Designing an antibody Fv against an HD domain-containing protein

The target, an HD domain-containing protein from Eubacteriales: MDKLLDLTRDFDAAKAAFEAYLDEYDRADDKIHLKIVHTYGVVDASEDIARRMGLDEEDVQLAKVIGLLHDIGRFEQIRRFDSFEPGTM

The starting antibody Fv: VH: QVQLVQSGAEVKKPGASVKVSCKVSGYTFRHYMTHWVRQAPGKGLEWMGGFIAPLRLAIYAQKFQGRVTMTEDTSTDTAYMELSSLRSEDTAVYYCATVDLVKYDEYYLDPWGRGTLVTVSS VL: QSALTQPPSASGSPGQSVTISCTGTSSDIGGFDSVSWYQQHPGKAPKLMIYEVSERPSGVPDRFSGSKSGNTASLTVSGLQAEDEADYYCSSLAGGPLFAVFGTGTKVTVL

Computed backbone of the complex, before any changes:
Amino acid sequence: MDKLLDLTRDFDAAKAAFEAYLDEYDRADDKIHLKIVHTYGVVDASEDIARRMGLDEEDVQLAKVIGLLHDIGRFEQIRRFDSFEPGTM
Amino acid sequence: QVQLVQSGAEVKKPGASVKVSCKVSGYTFRHYMTHWVRQAPGKGLEWMGGFIAPLRLAIYAQKFQGRVTMTEDTSTDTAYMELSSLRSEDTAVYYCATVDLVKYDEYYLDPWGRGTLVTVSS
Amino acid sequence: QSALTQPPSASGSPGQSVTISCTGTSSDIGGFDSVSWYQQHPGKAPKLMIYEVSERPSGVPDRFSGSKSGNTASLTVSGLQAEDEADYYCSSLAGGPLFAVFGTGTKVTVL
Repeated sequence: MDKLLDLTRDFDAAKAAFEAYLDEYDRADDKIHLKIVHTYGVVDASEDIARRMGLDEEDVQLAKVIGLLHDIGRFEQIRRFDSFEPGTM
Repeated sequence: QVQLVQSGAEVKKPGASVKVSCKVSGYTFRHYMTHWVRQAPGKGLEWMGGFIAPLRLAIYAQKFQGRVTMTEDTSTDTAYMELSSLRSEDTAVYYCATVDLVKYDEYYLDPWGRGTLVTVSS
Repeated sequence: QSALTQPPSASGSPGQSVTISCTGTSSDIGGFDSVSWYQQHPGKAPKLMIYEVSERPSGVPDRFSGSKSGNTASLTVSGLQAEDEADYYCSSLAGGPLFAVFGTGTKVTVL
């Protein structure tokens, strides 16, 4: 697998980008914090399932990246609607 | 109203590169993923990859890895797809389409650009 | 990864119903509801007709309906009209927004 073929199958690179993105959100907000914890929980579960299925390392990395990013829009969703009046949703 | 405006048709020789643009009108890419999909004459839709604007991270279909680069310029709200080492089988209409990352956790491609015809001939 | 399987063609007379199947696996159609249908007329971009298995965007007539059972999604066009003659593609964004998998496409002919 060459380096350009699979940037998103490098979990460490994806995590660095994700953490930089999170810097624009209030990590102390309860909903933001809970979503971060949930996200890393899903990453760990995705890795475990992929390894138990016997997937190769390339696909294990992909499973982890999918787990990391599957809810990426929820942080902005929480910021927009958590900061608005109840019932605007 | 959100619109995706793509660059005009291109004619290329084998071995050349092409860079197709996709400009967002009506908002910015900040919370979207821009996907690129191509369609050869008489053939179906083929996903090529996409760019996750909030992370500035590209994802490529394995078939195109090593030949494709997807970027976005936030100053002009323009997405780009560059395909190198062109072959005759790369002749296709190239579409951009977006997924809203924030809204409803419901994922689908809408809107679509009108497409850019790239013809690769000797 | 692998394309979703659709019949290459389907046909019906005006006023009839046509159903197009889209078969995947438990990893896409069976496991996730990010299933969409696109209509494409010659020379035009695909147009979203159905999302989330069965939801219609504003402006899409209710004679277009979607469903799924197991690993197969279905698009039904009832009250078939001449303008429904087009290519139809299913799609799955299984597991999130990151990857789109398309069906092989179905040409619908109105007789």

Residues are numbered sequentially along each chain, not by an antibody scheme. All structures and binding outcomes here are computed predictions, not measurements.

The site is largely helical, with a hydrophobic middle and polar edges. Heavy-chain Leu55, in CDR-H2, lies against target Ala17, Tyr21, Leu69 and Ile72. From CDR-H3, heavy-chain Leu101 meets target Ile72, and its neighbour Val102 reaches target Glu76 and Gln77. Light-chain Leu98 and Phe99, in CDR-L3, cover target Leu62, Ile66 and Leu69.

Round 1. Owing to heavy-chain L57G and K103A, the modelled complex strengthens greatly. Leu57, in CDR-H2, only grazes target Ala14, and glycine grazes target Leu5 and Leu7. Lys103, in CDR-H3, has no lasting partner, and alanine just brushes target Arg74. The larger changes come nearby: heavy-chain Ala58 and Tyr60 gain backbone hydrogen bonds to target Leu7 and Thr8, respectively, and heavy-chain Leu55 now meets that same leucine. Glycine may let the target's N-terminal loop settle alongside CDR-H2, though neither mutation is tested alone. Both enter the running best.

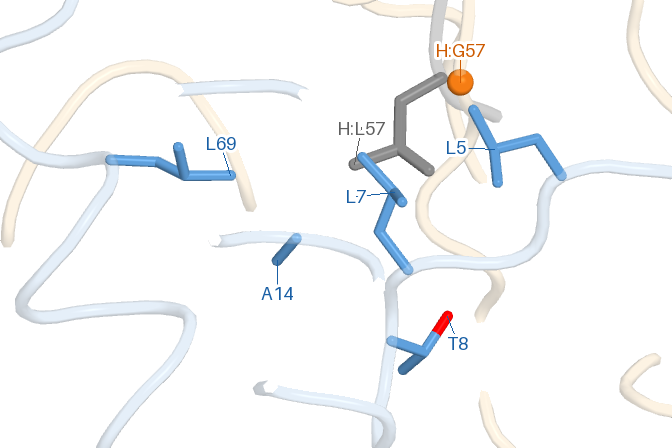
Heavy-chain L57G near target Leu5, Leu7, Thr8 and Ala14, with the old side chain gray, the new orange and the target blue. Dashes in these pictures mark polar contacts in a single prediction; the text follows the consensus of the predictions, so the two can differ.

Round 2. Here's what heavy-chain D105G does to this binder: it keeps predicted affinity about unchanged. Glycine removes a CDR-H3 negative charge close to target Asp71, and its backbone hydrogen-bonds to target Arg74. The apparent repulsion seems to cost little, and Asp105 stays.

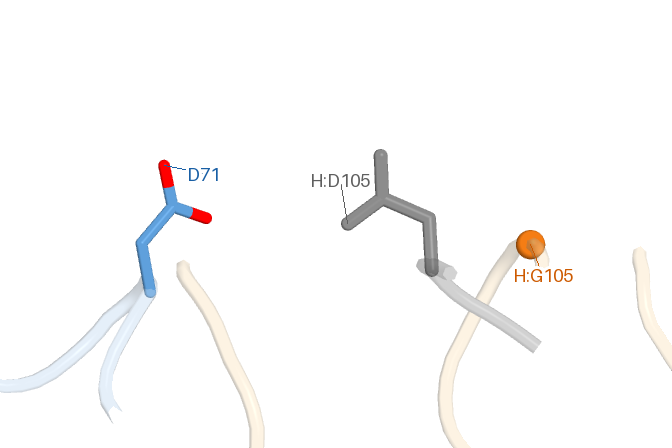
Heavy-chain D105G beside target Asp71.

Round 3. Heavy-chain L101Q and Y104E likely make a looser binder than the running best. Leu101 rests on target Ile72, whereas glutamine only skims it. Tyr104 lies against target Arg74, whereas glutamate offers it a backbone hydrogen bond. Lost hydrophobic packing is a plausible cause, but either mutation could contribute.

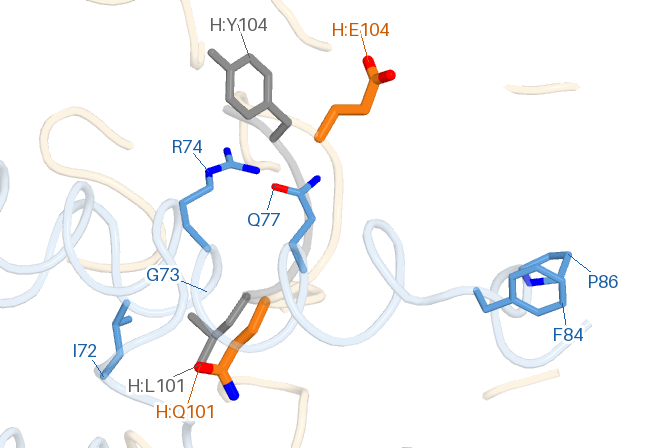
Heavy-chain L101Q and Y104E with target Ile72, Gly73, Arg74 and Gln77.

Round 4. In terms of predicted binding, heavy-chain A58G is neither a gain nor a loss. Both residues hydrogen-bond, backbone to backbone, with target Leu5 and Leu7. Such bonds need no side chain, which probably makes the methyl group dispensable. The running best keeps alanine.

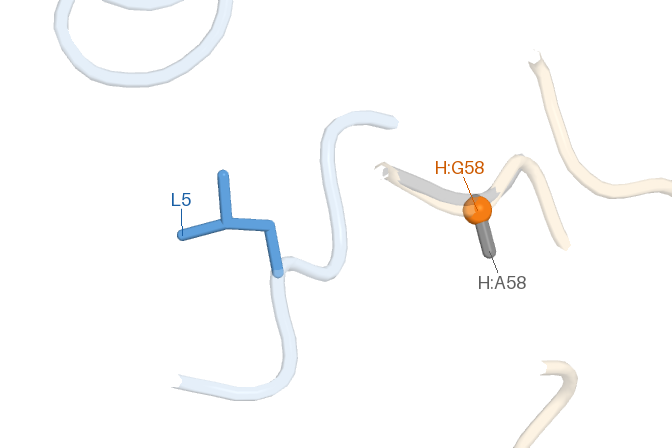
Heavy-chain A58G beside target Leu5.

Round 5. Heavy-chain R30Y and L55F — predicted call: far worse. In CDR-H1, Arg30 contacts target Tyr21 and forms a salt bridge with target Glu24; tyrosine offers only a hydrogen bond to that glutamate. Phe55 keeps leucine's partners and adds target Phe18 and Ile72, so more contact need not mean a better fit. The lost charge pair, crowding by the ring, or both may be responsible.

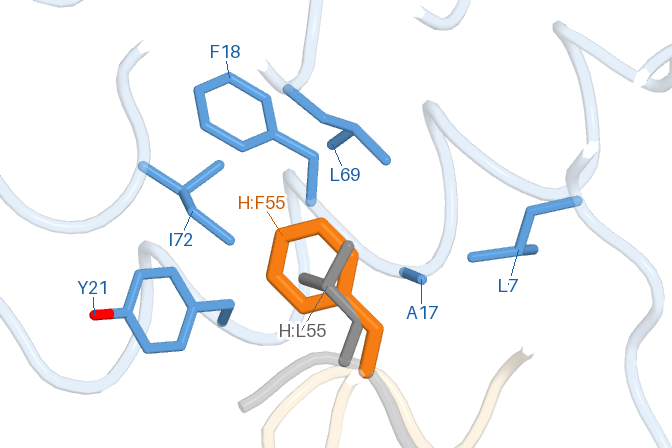
Heavy-chain L55F among target Leu7, Ala17, Phe18, Tyr21, Leu69 and Ile72.

Round 6. Owing to heavy-chain I52Q and light-chain P97I, the modelled complex weakens sharply. Ile52, in CDR-H2, lightly touches target Leu7 and Leu69, as Pro97, in CDR-L3, does target His70. The variant cannot be placed reliably, so its contacts are unknown. A polar amide may suit those leucines poorly, or proline may be needed to shape its loop.

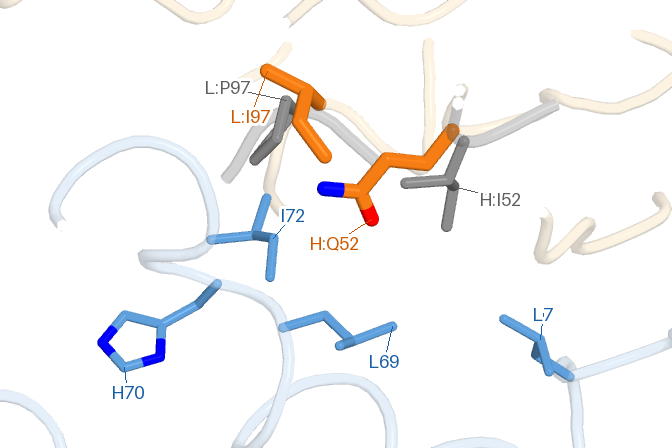
Heavy-chain I52Q and light-chain P97I, overlaid on the earlier pose, with target Leu7, Leu69, His70 and Ile72.

Round 7. Here's what heavy-chain L55W does: it lowers predicted affinity. Tryptophan gives up target Tyr21, reaches target Ala14, Phe18 and Val65, and hydrogen-bonds to that alanine's backbone. Meanwhile heavy-chain Ala58 loses its backbone bonds to target Leu5 and Leu7. The bulky ring appears to fit at the expense of the pairing with the N-terminal loop.

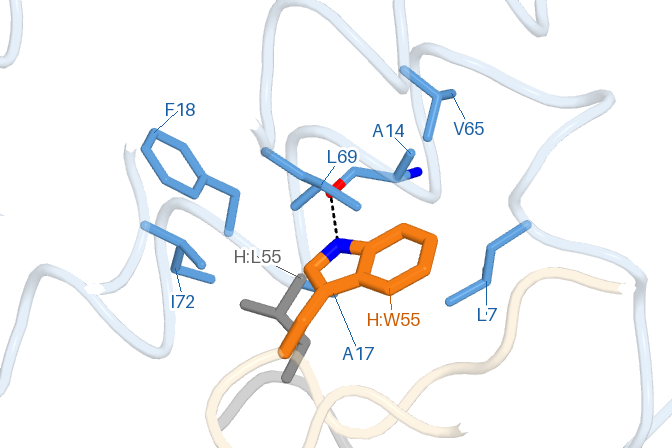
Heavy-chain L55W among target Leu7, Ala14, Ala17, Phe18, Val65 and Leu69.

Round 8. Heavy-chain I59Q and Y107K are expected to make the binder looser. Glutamine keeps Ile59's contacts with target Leu7 and Thr8, but is more polar. In CDR-H3, lysine loses Tyr107's faint contact with target His70 and Arg74. A hydrogen bond from heavy-chain Gln65 to target Arg9 also disappears. The hold on the N-terminal loop may suffer, though the two mutations cannot be separated.

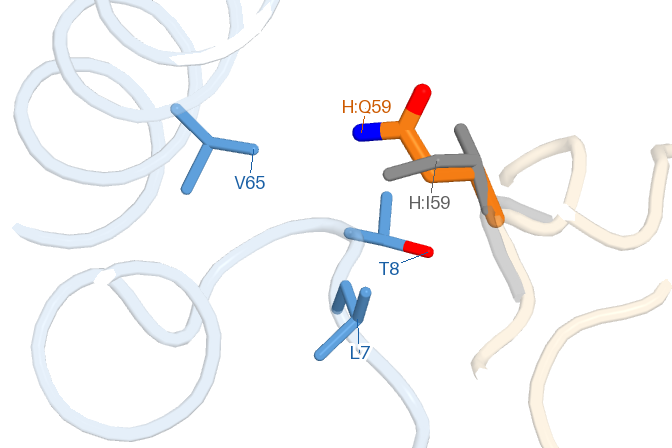
Heavy-chain I59Q with target Leu7, Thr8 and Val65.

Round 9. In terms of predicted binding, heavy-chain L55G with light-chain G96H is a large step backward. Leu55 nestles among target Leu7, Ala17, Tyr21 and Leu69, while Gly96 merely skims target His70. No dependable arrangement emerges for the variant. Emptying the hydrophobic pocket is a likely cause, although histidine could also disturb CDR-L3.

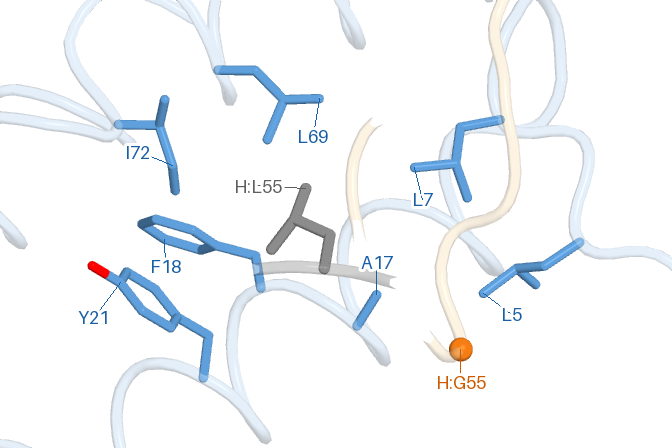
Heavy-chain L55G, overlaid on the earlier pose, with target Leu7, Ala17, Tyr21 and Leu69.

Round 10. Heavy-chain L101S — predicted call: worse. Small, polar serine loses leucine's contact with target Ile72 and only brushes target Gly73 and Arg74. This isolates position 101 and supports the inference that nonpolar bulk matters there.

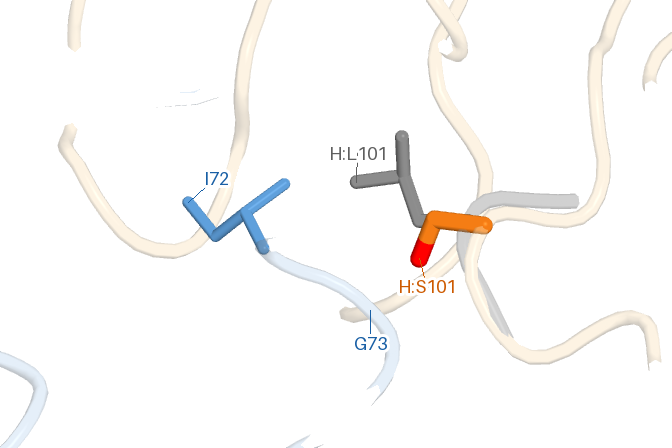
Heavy-chain L101S beside target Ile72 and Gly73.

Round 11. With heavy-chain R56K and light-chain F99P, the modelled complex stays about as stable as before. Lysine, like Arg56, is positive and hardly reaches target Leu5. Proline keeps Phe99's contact with target Ile66 but loses target Leu62. New CDR-H2 contacts with target Phe18, Val65 and Leu69 may compensate. Neither mutation is kept.

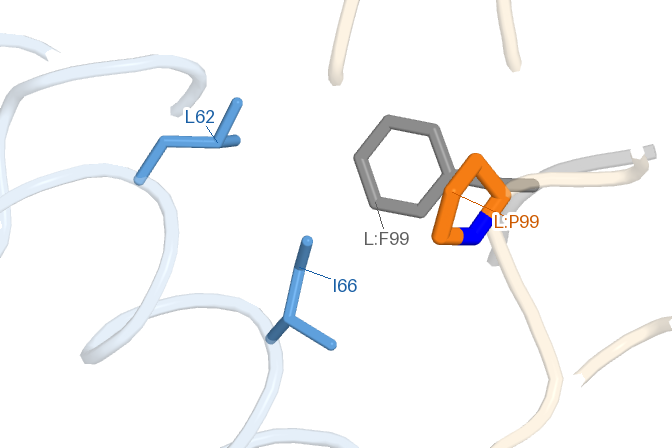
Light-chain F99P beside target Leu62 and Ile66.

Round 12. Here's what heavy-chain R56K with light-chain F99Y does: it leaves predicted affinity much the same. Lysine again grazes target Leu5, while tyrosine keeps target Leu62 and loses target Ile66. Neither of Phe99's contacts seems indispensable by itself, and the running best stands.

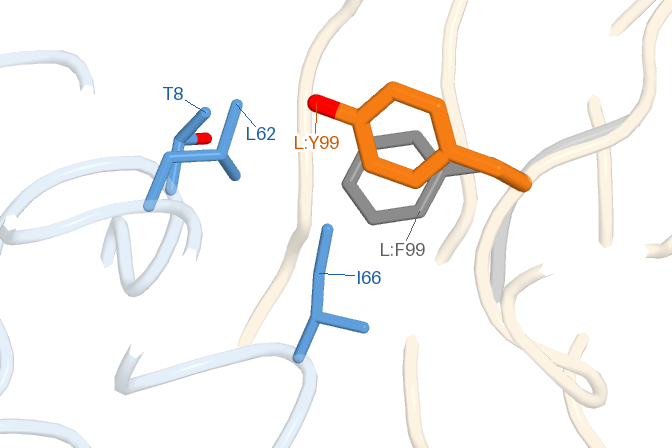
Light-chain F99Y with target Thr8, Leu62 and Ile66.

Round 13. Heavy-chain Y104R likely makes the binder neither tighter nor looser in the model. Tyrosine's packing against target Arg74 gives way to a glancing contact with target Gln77. The ring seems to contribute little, but it stays in the running best.

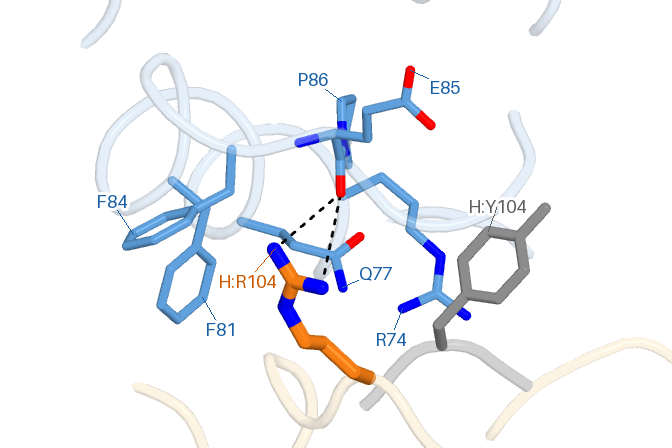
Heavy-chain Y104R with target Arg74, Gln77, Phe81 and Glu85.

Round 14. In terms of predicted binding, light-chain A94F is an improvement over the running best, and it is carried forward. Neither residue at this CDR-L3 position makes lasting contact with the target. Light-chain Pro97 now rests on target His70, but it also does so in rounds 2, 12 and 13 without benefit. The contacts therefore do not explain the gain; perhaps phenylalanine steadies its own loop.

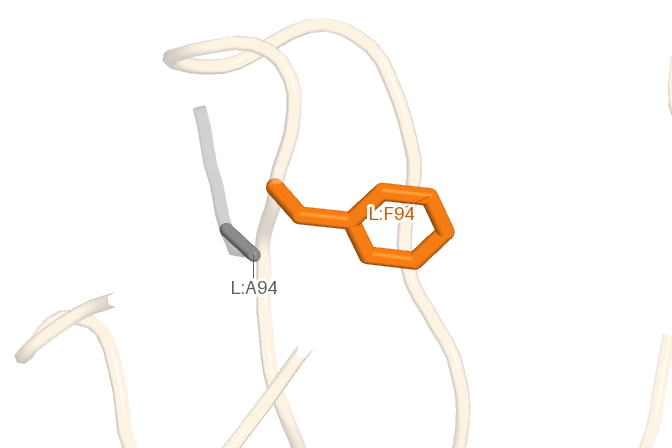
Light-chain A94F, with no target residue close enough to draw.

Round 15. Light-chain G95S — predicted call: no real difference. Glycine skims target Ile66 and His70. Serine sits more fully against that isoleucine, and light-chain Leu98 gains contact with the histidine. These additions seem worth little, and glycine stays.

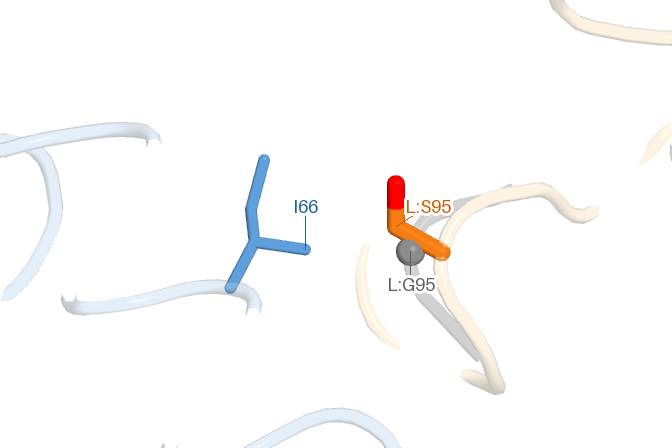
Light-chain G95S beside target Ile66.

Round 16. With heavy-chain H31N, the modelled complex holds much as before. Histidine and asparagine both lie against target Glu76, suggesting that either polar side chain serves at this CDR-H1 position. Histidine is retained.

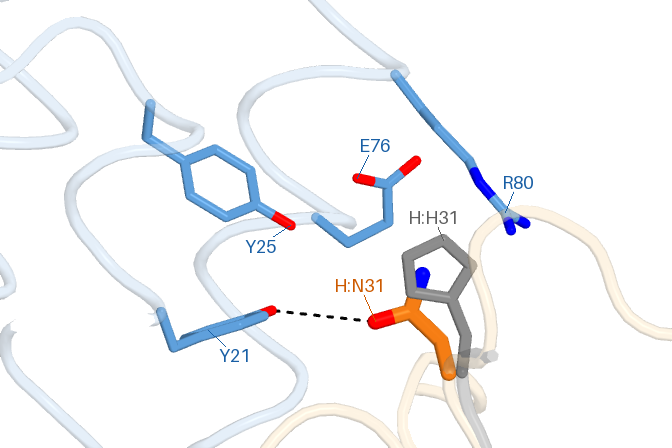
Heavy-chain H31N with target Tyr21, Tyr25, Glu76 and Arg80.

Round 17. Here's what heavy-chain L101A and V102A do: they lower predicted affinity. Ala101 scarcely reaches leucine's partner, target Ile72. Ala102 keeps contact with target Glu76 and the backbone hydrogen bond to target Gln77, but loses valine's packing against that glutamine and target Arg80. Shortening the side chains probably leaves the helix poorly covered, though valine's share is unknown.

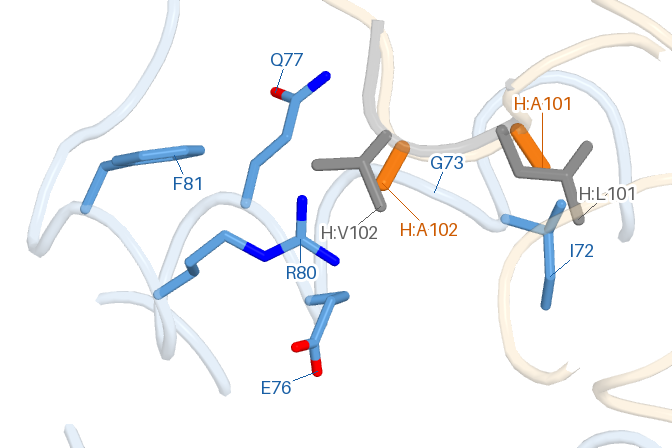
Heavy-chain L101A and V102A with target Ile72, Glu76, Gln77 and Arg80.

The best design overall carries heavy-chain L57G and K103A with light-chain A94F. It is predicted to bind far better than the start, with a confidently modelled interface.

Its sequence: VH: QVQLVQSGAEVKKPGASVKVSCKVSGYTFRHYMTHWVRQAPGKGLEWMGGFIAPLRGAIYAQKFQGRVTMTEDTSTDTAYMELSSLRSEDTAVYYCATVDLVAYDEYYLDPWGRGTLVTVSS VL: QSALTQPPSASGSPGQSVTISCTGTSSDIGGFDSVSWYQQHPGKAPKLMIYEVSERPSGVPDRFSGSKSGNTASLTVSGLQAEDEADYYCSSLFGGPLFAVFGTGTKVTVL

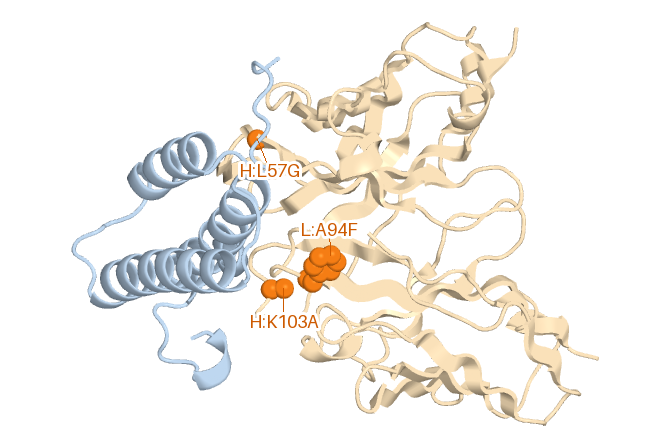
The final complex, with the target pale blue, the binder pale orange and side chains that differ from the start as orange spheres.

The predictions favor medium-sized aliphatic side chains at two heavy-chain positions: Leu55, in the pocket lined by target Leu7, Ala17, Tyr21, Leu69 and Ile72, and Leu101, against that same isoleucine. They also favor backbone bonds from heavy-chain Ala58 and Tyr60 to the target's N-terminal loop, which appear with heavy-chain Gly57 and Ala103 together. Light-chain Phe94 helps, apparently indirectly.

Heavy-chain Arg30, Ile52, Ile59 and Val102 and light-chain Pro97 are prudent to keep, though the evidence comes only from paired mutations. Heavy-chain positions 31, 56, 58, 104 and 105 and light-chain positions 95 and 99 each tolerate some change. The predictions argue against large aromatics or glycine at heavy-chain 55, small or polar residues at heavy-chain 101, and new side-chain contacts bought at the cost of backbone pairing.